The target is the SF3 helicase domain of the genome polyprotein of European brown hare syndrome virus.

Target sequence: QKVVADIHTLVLGKINMTKQRPQPVAVVFKGAPGIGKTYLVHRLAKDLGCPHPSNINFGLDHFDSYTGEDVAIADEFNTSGDERWVELFIQMVNTNPCPLNCDKVENKNKVFSSKYLLCTTNSSMVLNATHPRATAFYRRVIIVDVRNKAVEGWQSTRHGS

The starting design is an 86-residue minibinder: MDKTILNILIEAAKQMAKNYGLSESILKKLFKIALKEGKDGDKEKEFKEFKKVLKKEGLDDSQLRQVVNLLTLLAPVVIRNKYKIF

Predicted structure:
Amino acid sequence: QKVVADIHTLVLGKINMTKQRPQPVAVVFKGAPGIGKTYLVHRLAKDLGCPHPSNINFGLDHFDSYTGEDVAIADEFNTSGDERWVELFIQMVNTNPCPLNCDKVENKNKVFSSKYLLCTTNSSMVLNATHPRATAFYRRVIIVDVRNKAVEGWQSTRHGS
Amino acid sequence: MDKTILNILIEAAKQMAKNYGLSESILKKLFKIALKEGKDGDKEKEFKEFKKVLKKEGLDDSQLRQVVNLLTLLAPVVIRNKYKIF
């Protein structure tokens, strides 16, 4: 039975690596450090029915810890100075399969399968407009400024009282 | 009931509508479609209804996709938490 289960896992993994998928919904929440962005994206994951979301760290070479939940969270997703995250992000937010590099044999054939990718950044400029891939990136993502009018009342109360 | 994320998403939707020249009336219509079809789980029907409303608004494919994505995000939040926003 173990050998049969291992064969099923390998076959399903290979099918997933070739199968089209709906494009994930990608959102970047941007704003100053310490305003609660991480809390907000975890709350959103819970509201989407995924209280224990996957984590994606674009700074890593291997994704053995990715568990394939409907929501994936990437905190401070764009901090790598070499901007290697850009190409992987574009591959993740697509209809074509997105294989993920893994170290362990039991994790071979892993694909990015989340329906939502929720990212946070402290940067005011998420990706420089002159980057060769900027157009491909920005058409794939919703940028939400946490310092928008929805939070102005909270800020006004703290400073104006 | 923490409504902070809901308010942030609603304001994002309003700003996107403004950026694309969509009236608030059109945004409300689109959101009602998202709520109705989100309860049924029929994404193909939902997409057809969005295209009907947006066909006359002059959006390109990228803009259409972004509107649909934001509403697809917002509707489950409203439904799962039984919020009232209209």

The site combines a target helix bearing Leu40, Arg43, Leu44, Asp47 and Leu48 with strand residues including Val25, Tyr116, Ile142 and Val144, and the backbone around Tyr138. The binder meets this largely hydrophobic surface with its first and fourth helices. All structures and binding effects described here are model predictions, and experiments might show something different.

## Mutant 1: V77H

V77H greatly reduces predicted binding. Val77, in the binder's fourth helix, rests against target Asp47, whereas the histidine mutant cannot be placed reliably on the target. A larger, polar ring probably fits poorly in the space that valine occupies.

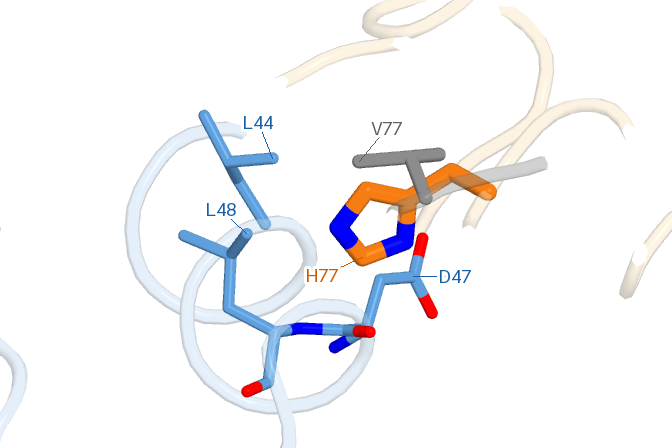
V77H laid onto the earlier pose near target Leu44, Asp47 and Leu48, with the old side chain gray, the new one orange and target residues blue. Here and below, any dashes link polar atoms that lie close in one sampled model; the text counts only contacts that most of the models share.

## Mutant 2: N7L

Predicted binding is essentially unchanged by N7L. Asn7, in the binder's first helix, has no consistent partner, and leucine only grazes target Trp154. Elsewhere, binder Arg80 loses its hydrogen bond to the backbone of target Asp47. Added hydrophobicity at this margin appears to offer little, and the starting design is retained.

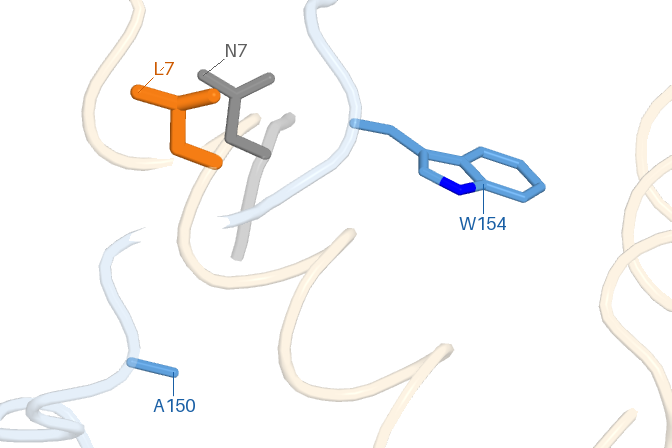
N7L with target Ala150 and Trp154.

## Mutant 3: S62T + L73A

S62T + L73A is a much poorer predicted binder. In the fourth helix, Ser62 lightly brushes target Arg139, while Leu73 lies against target Leu44, Leu48 and Tyr116. The mutant has no dependable binding pose. Shortening leucine to alanine plausibly empties a hydrophobic pocket, although the two replacements are not separated here.

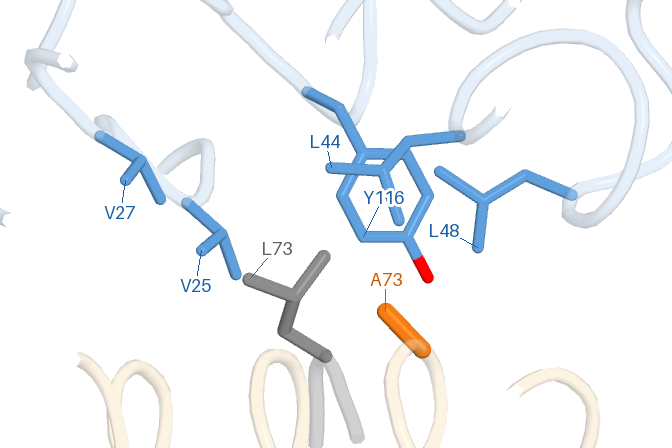
L73A with target Val25, Val27, Leu44, Leu48 and Tyr116.

## Mutant 4: L73S

With L73S alone, predicted binding is far weaker, and no clear complex emerges. Serine is too short to fill leucine's place among target Leu44, Leu48 and Tyr116, and it brings a hydroxyl into nonpolar surroundings. This supports the inference that binder position 73 needs hydrophobic bulk.

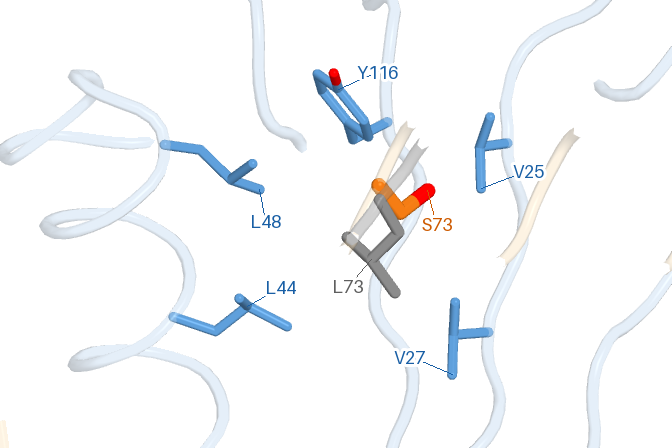
L73S laid onto the earlier pose, with target Val25, Leu44, Leu48 and Tyr116.

## Mutant 5: N69Y + Y83W

N69Y + Y83W is predicted to bind much more weakly. Binder Asn69, in the fourth helix, contacts target Val25, and Tyr83, in a loop, just reaches target Arg43. With both enlarged, the binder's placement becomes uncertain. Crowding near Val25 is one possible cause, but the tryptophan could also contribute.

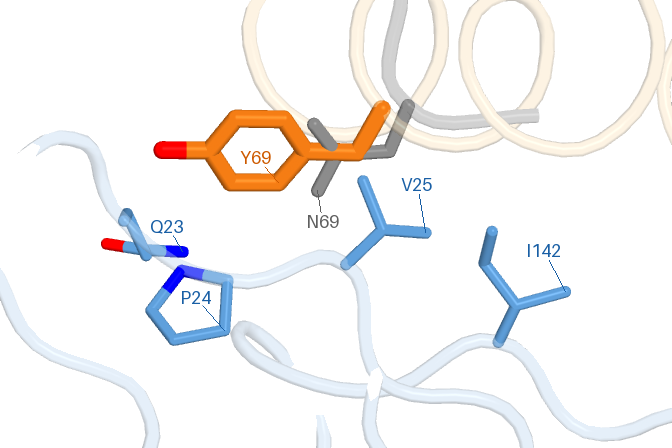
N69Y laid onto the earlier pose, with target Gln23, Pro24, Val25 and Ile142.

## Mutant 6: I8T

I8T improves predicted binding. In the binder's first helix, threonine keeps the contact that isoleucine made with target Leu40, offering a similarly branched but smaller, more polar side chain. Binder Leu73 gains a contact with target Val25 and loses one with Leu44, and binder Arg80 leaves target Gly49. These shifts suggest a small reseating, though they do not clearly explain the gain. This mutant becomes the best design so far.

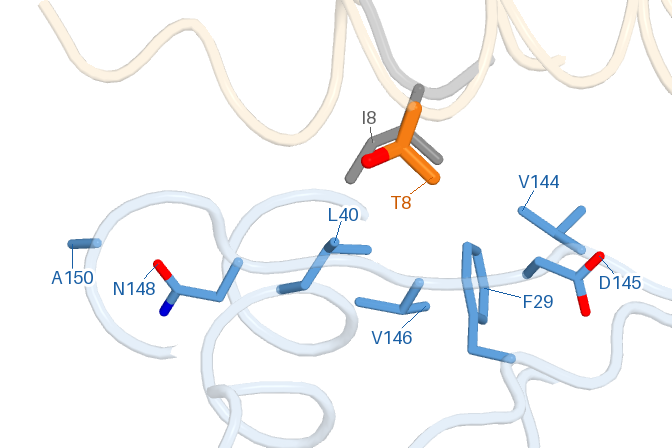
I8T with target residues including Phe29, Leu40 and Val144.

## Mutant 7: N81R

Predicted binding is sharply reduced by N81R. Asn81, late in the binder's fourth helix, forms a hydrogen bond with target Asp47. Arginine makes a salt bridge to that aspartate but also brings its positive charge close to target Arg43. Repulsion may outweigh both the bridge and a new hydrogen bond from binder Gln66 to the backbone of target Arg139.

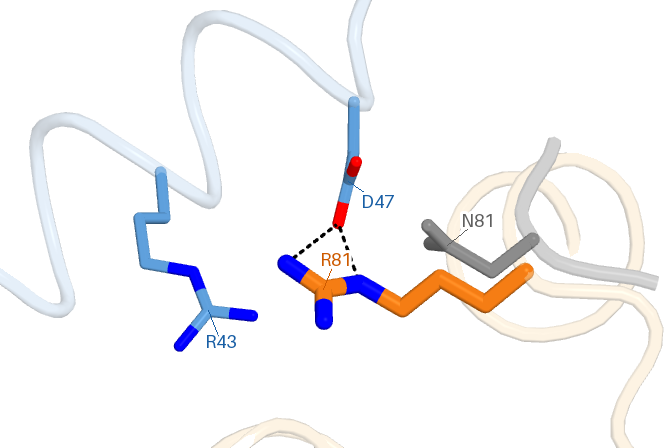
N81R with target Arg43 and Asp47.

## Mutant 8: N69F + R80K

N69F + R80K makes a far poorer predicted binder. The contacts of binder Asn69 with target Val25 and of Arg80 with target Asp47 give way to an unresolved pose. Lysine preserves the positive charge, so the phenyl ring is the more drastic change. Both mutants with an aromatic residue at 69 fare badly, which hints at limited room, though neither isolates it.

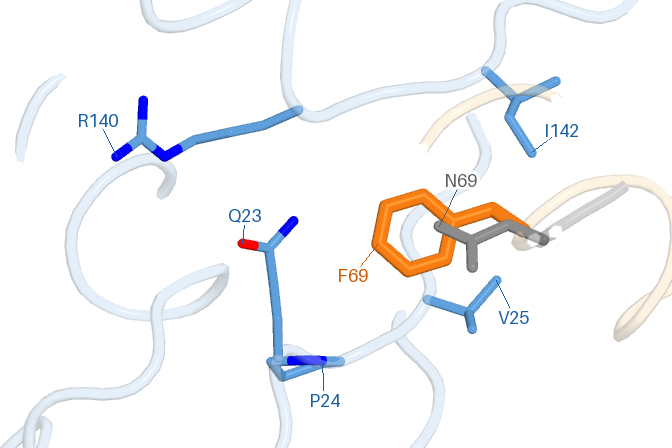
N69F laid onto the earlier pose, with target Gln23, Val25, Arg140 and Ile142.

## Mutant 9: Q66D + R80T

For Q66D + R80T, predicted binding is much weaker. In the fourth helix, Gln66 hydrogen-bonds to the backbone of target Tyr138 and Val141, while Arg80 lies against target Asp47. No reliable pose remains. Aspartate is shorter than glutamine and cannot donate to backbone carbonyls, and threonine lacks arginine's reach and charge, so either replacement could be responsible.

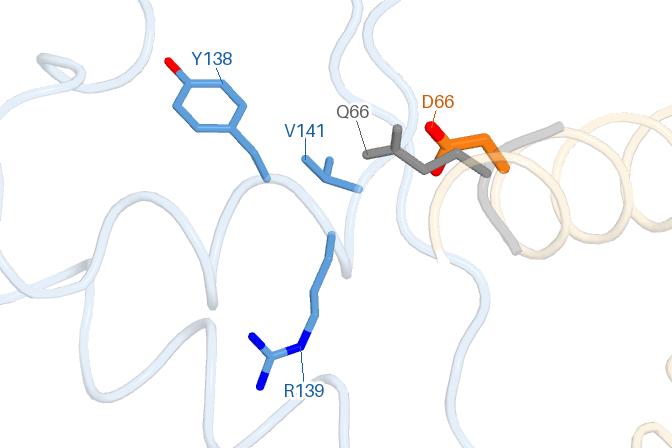
Q66D with target Tyr138, Arg139 and Val141.

## Mutant 10: L70A

The L70A mutant is predicted to bind far more weakly. Leu70, in the binder's fourth helix, covers the strand residue Ile142 of the target, and with alanine the complex is no longer well defined. A methyl group is probably too small to maintain this hydrophobic contact.

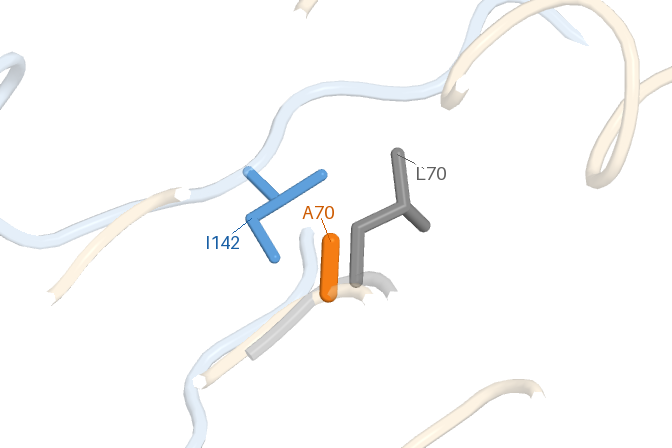
L70A with target Ile142.

## Mutant 11: L73F + N81D

L73F + N81D greatly reduces predicted binding. Binder Leu73 at this stage nestles among target Val25, Val27, Leu48 and Tyr116, and Asn81 hydrogen-bonds to target Asp47. The mutant finds no convincing position. Phenylalanine may overfill the pocket, and aspartate would set a negative charge beside Asp47, but their effects cannot be told apart.

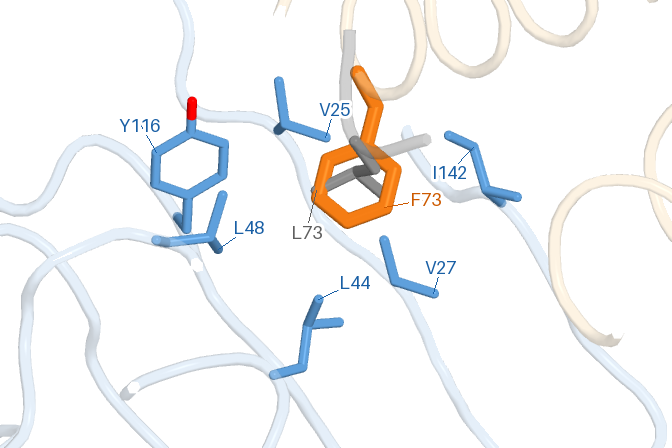
L73F with target Val25, Val27, Leu44, Leu48, Tyr116 and Ile142.

## Mutant 12: M1S + L73I

M1S + L73I is a better predicted binder. Neither methionine nor serine at the binder's N-terminus makes lasting contact with the target. Ile73 keeps leucine's contacts with target Val25 and Tyr116, gives up Val27 and Leu48, and reaches Leu44. The same hydrophobic volume, differently branched, may suit the pocket better, although M1S could contribute indirectly. Both replacements join I8T in the best design so far.

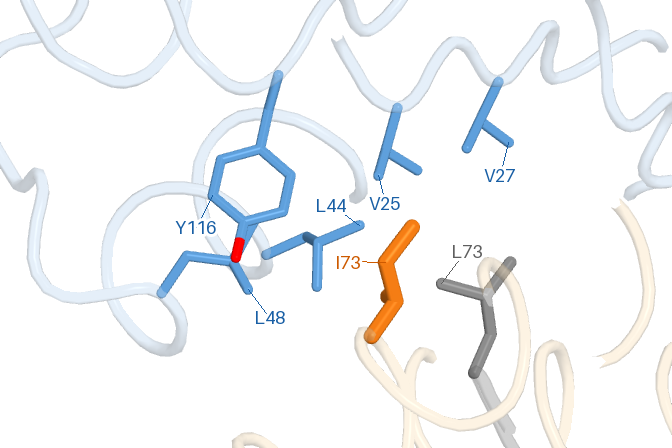
L73I with target Val25, Val27, Leu44, Leu48 and Tyr116.

## Mutant 13: F47M + Q66T

Predicted binding becomes far weaker with F47M + Q66T, and the binder's position is left in doubt. Binder Phe47, in the third helix, has no regular target contact, though replacing it might disturb the fold. Threonine is probably too short to reproduce the hydrogen bonds from Gln66 to the backbone of target Tyr138 and Val141. This agrees with the aspartate mutant, but both carry a second replacement.

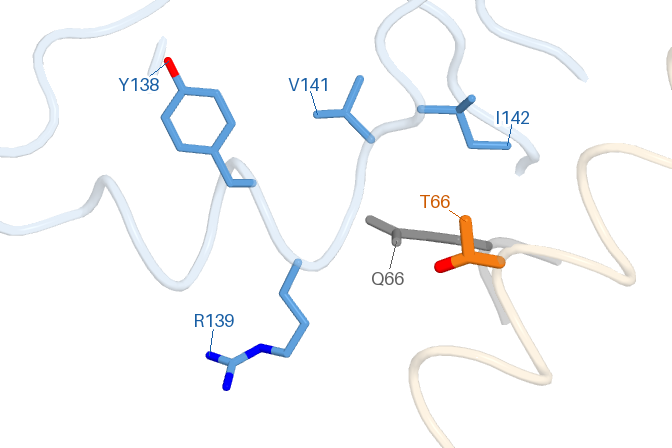
Q66T with target Tyr138, Arg139, Val141 and Ile142.

## Mutant 14: M16Q

M16Q is predicted to bind much more weakly. Met16, in the binder's first helix, makes only glancing contact with target Ile142, yet the glutamine mutant has no trustworthy pose. A polar amide might unsettle nearby packing in this particular design, but so slight a contact does not explain the size of the loss.

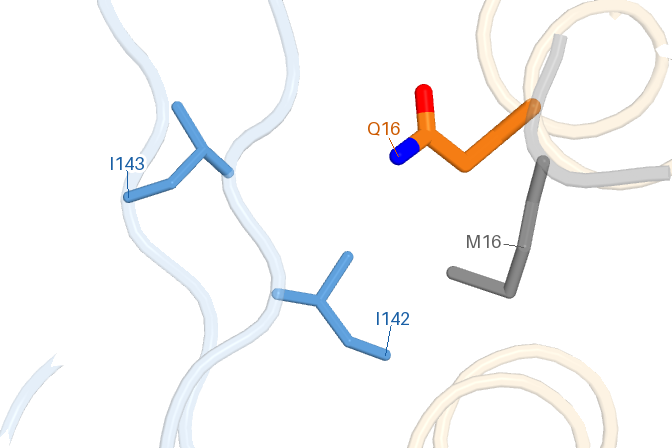
M16Q with target Ile142 and Ile143.

## Mutant 15: N69D + P76I

With N69D + P76I, predicted binding is stronger. Binder Asp69, similar in size to asparagine, keeps the contact with target Val25, and Ile76 lies against target Leu48 as proline did. Binder Thr8 loses its contact with target Leu40. Isoleucine offers more hydrophobic surface and restores a backbone hydrogen-bond donor within the fourth helix, which may help, though neither replacement is tested alone. Both are carried into the best design so far.

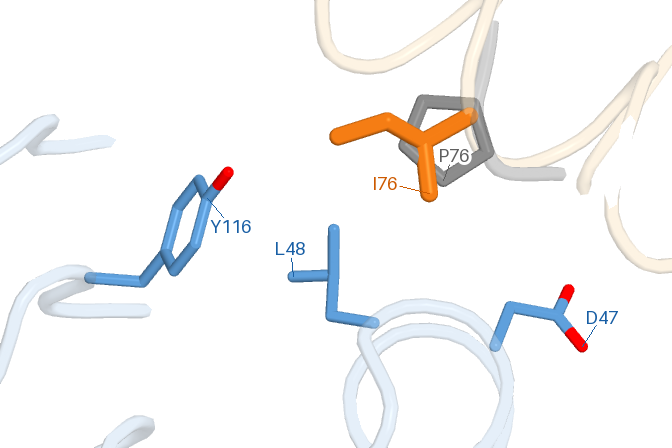
P76I with target Asp47, Leu48 and Tyr116.

## Mutant 16: M16Q + R80K

M16Q + R80K leaves predicted binding about the same. Binder Met16 now sits against target Ile142, a contact that glutamine does not keep. Lys80 stays beside target Asp47 but lacks arginine's hydrogen bond to its backbone. The contacts do not explain why M16Q is tolerated here; the intervening replacements or R80K itself may compensate. Tolerance of lysine also points toward N69F as the cause of the earlier loss. Neither replacement is kept.

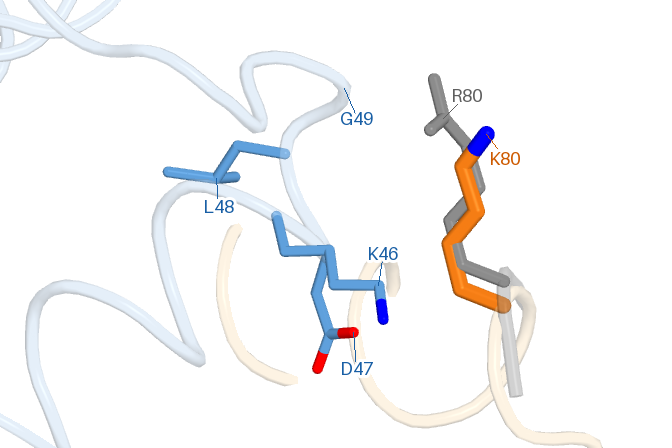
R80K with target Lys46, Asp47, Leu48 and Gly49.

## The resulting design

The best design overall is mutant 15, which carries M1S + I8T + N69D + L73I + P76I. It is a much better predicted binder than the starting design, and its interface is modelled with confidence.

Final sequence: SDKTILNTLIEAAKQMAKNYGLSESILKKLFKIALKEGKDGDKEKEFKEFKKVLKKEGLDDSQLRQVVDLLTILAIVVIRNKYKIF

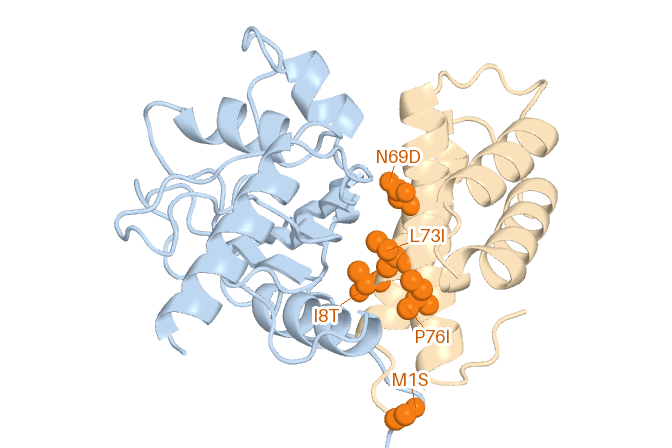
The final complex, with the target pale blue, the binder pale orange and side chains that differ from the start as orange spheres.

## What the target favors

The predictions favor a fourth helix that presents medium-sized aliphatic side chains: Leu70 against target Ile142, Ile73 against Leu44 and Tyr116, Ile76 against Leu48, and Val77 beside Asp47. Alanine at 70, serine at 73 and histidine at 77 are each strongly disfavored on their own. Binder position 69, next to target Val25, appears to prefer a compact residue such as aspartate or asparagine. Aromatic rings at 69 or 73 are best avoided, although that evidence comes from paired replacements.

Polar contacts flank this core. Binder Gln66 appears to supply the length and hydrogen-bond donors needed for the backbone of target Tyr138 and Val141. Neutral Asn81 bonds to both target Arg43 and Asp47, and mutants with either charge at this position fare poorly. Position 80 appears to accept arginine or lysine.

In the first helix, binder Thr4 and Ile5 cover target Leu40, and Ala12 meets Val144. The predictions prefer threonine to isoleucine at position 8, and methionine is the safer choice at 16, where tolerance of glutamine depends on the rest of the design.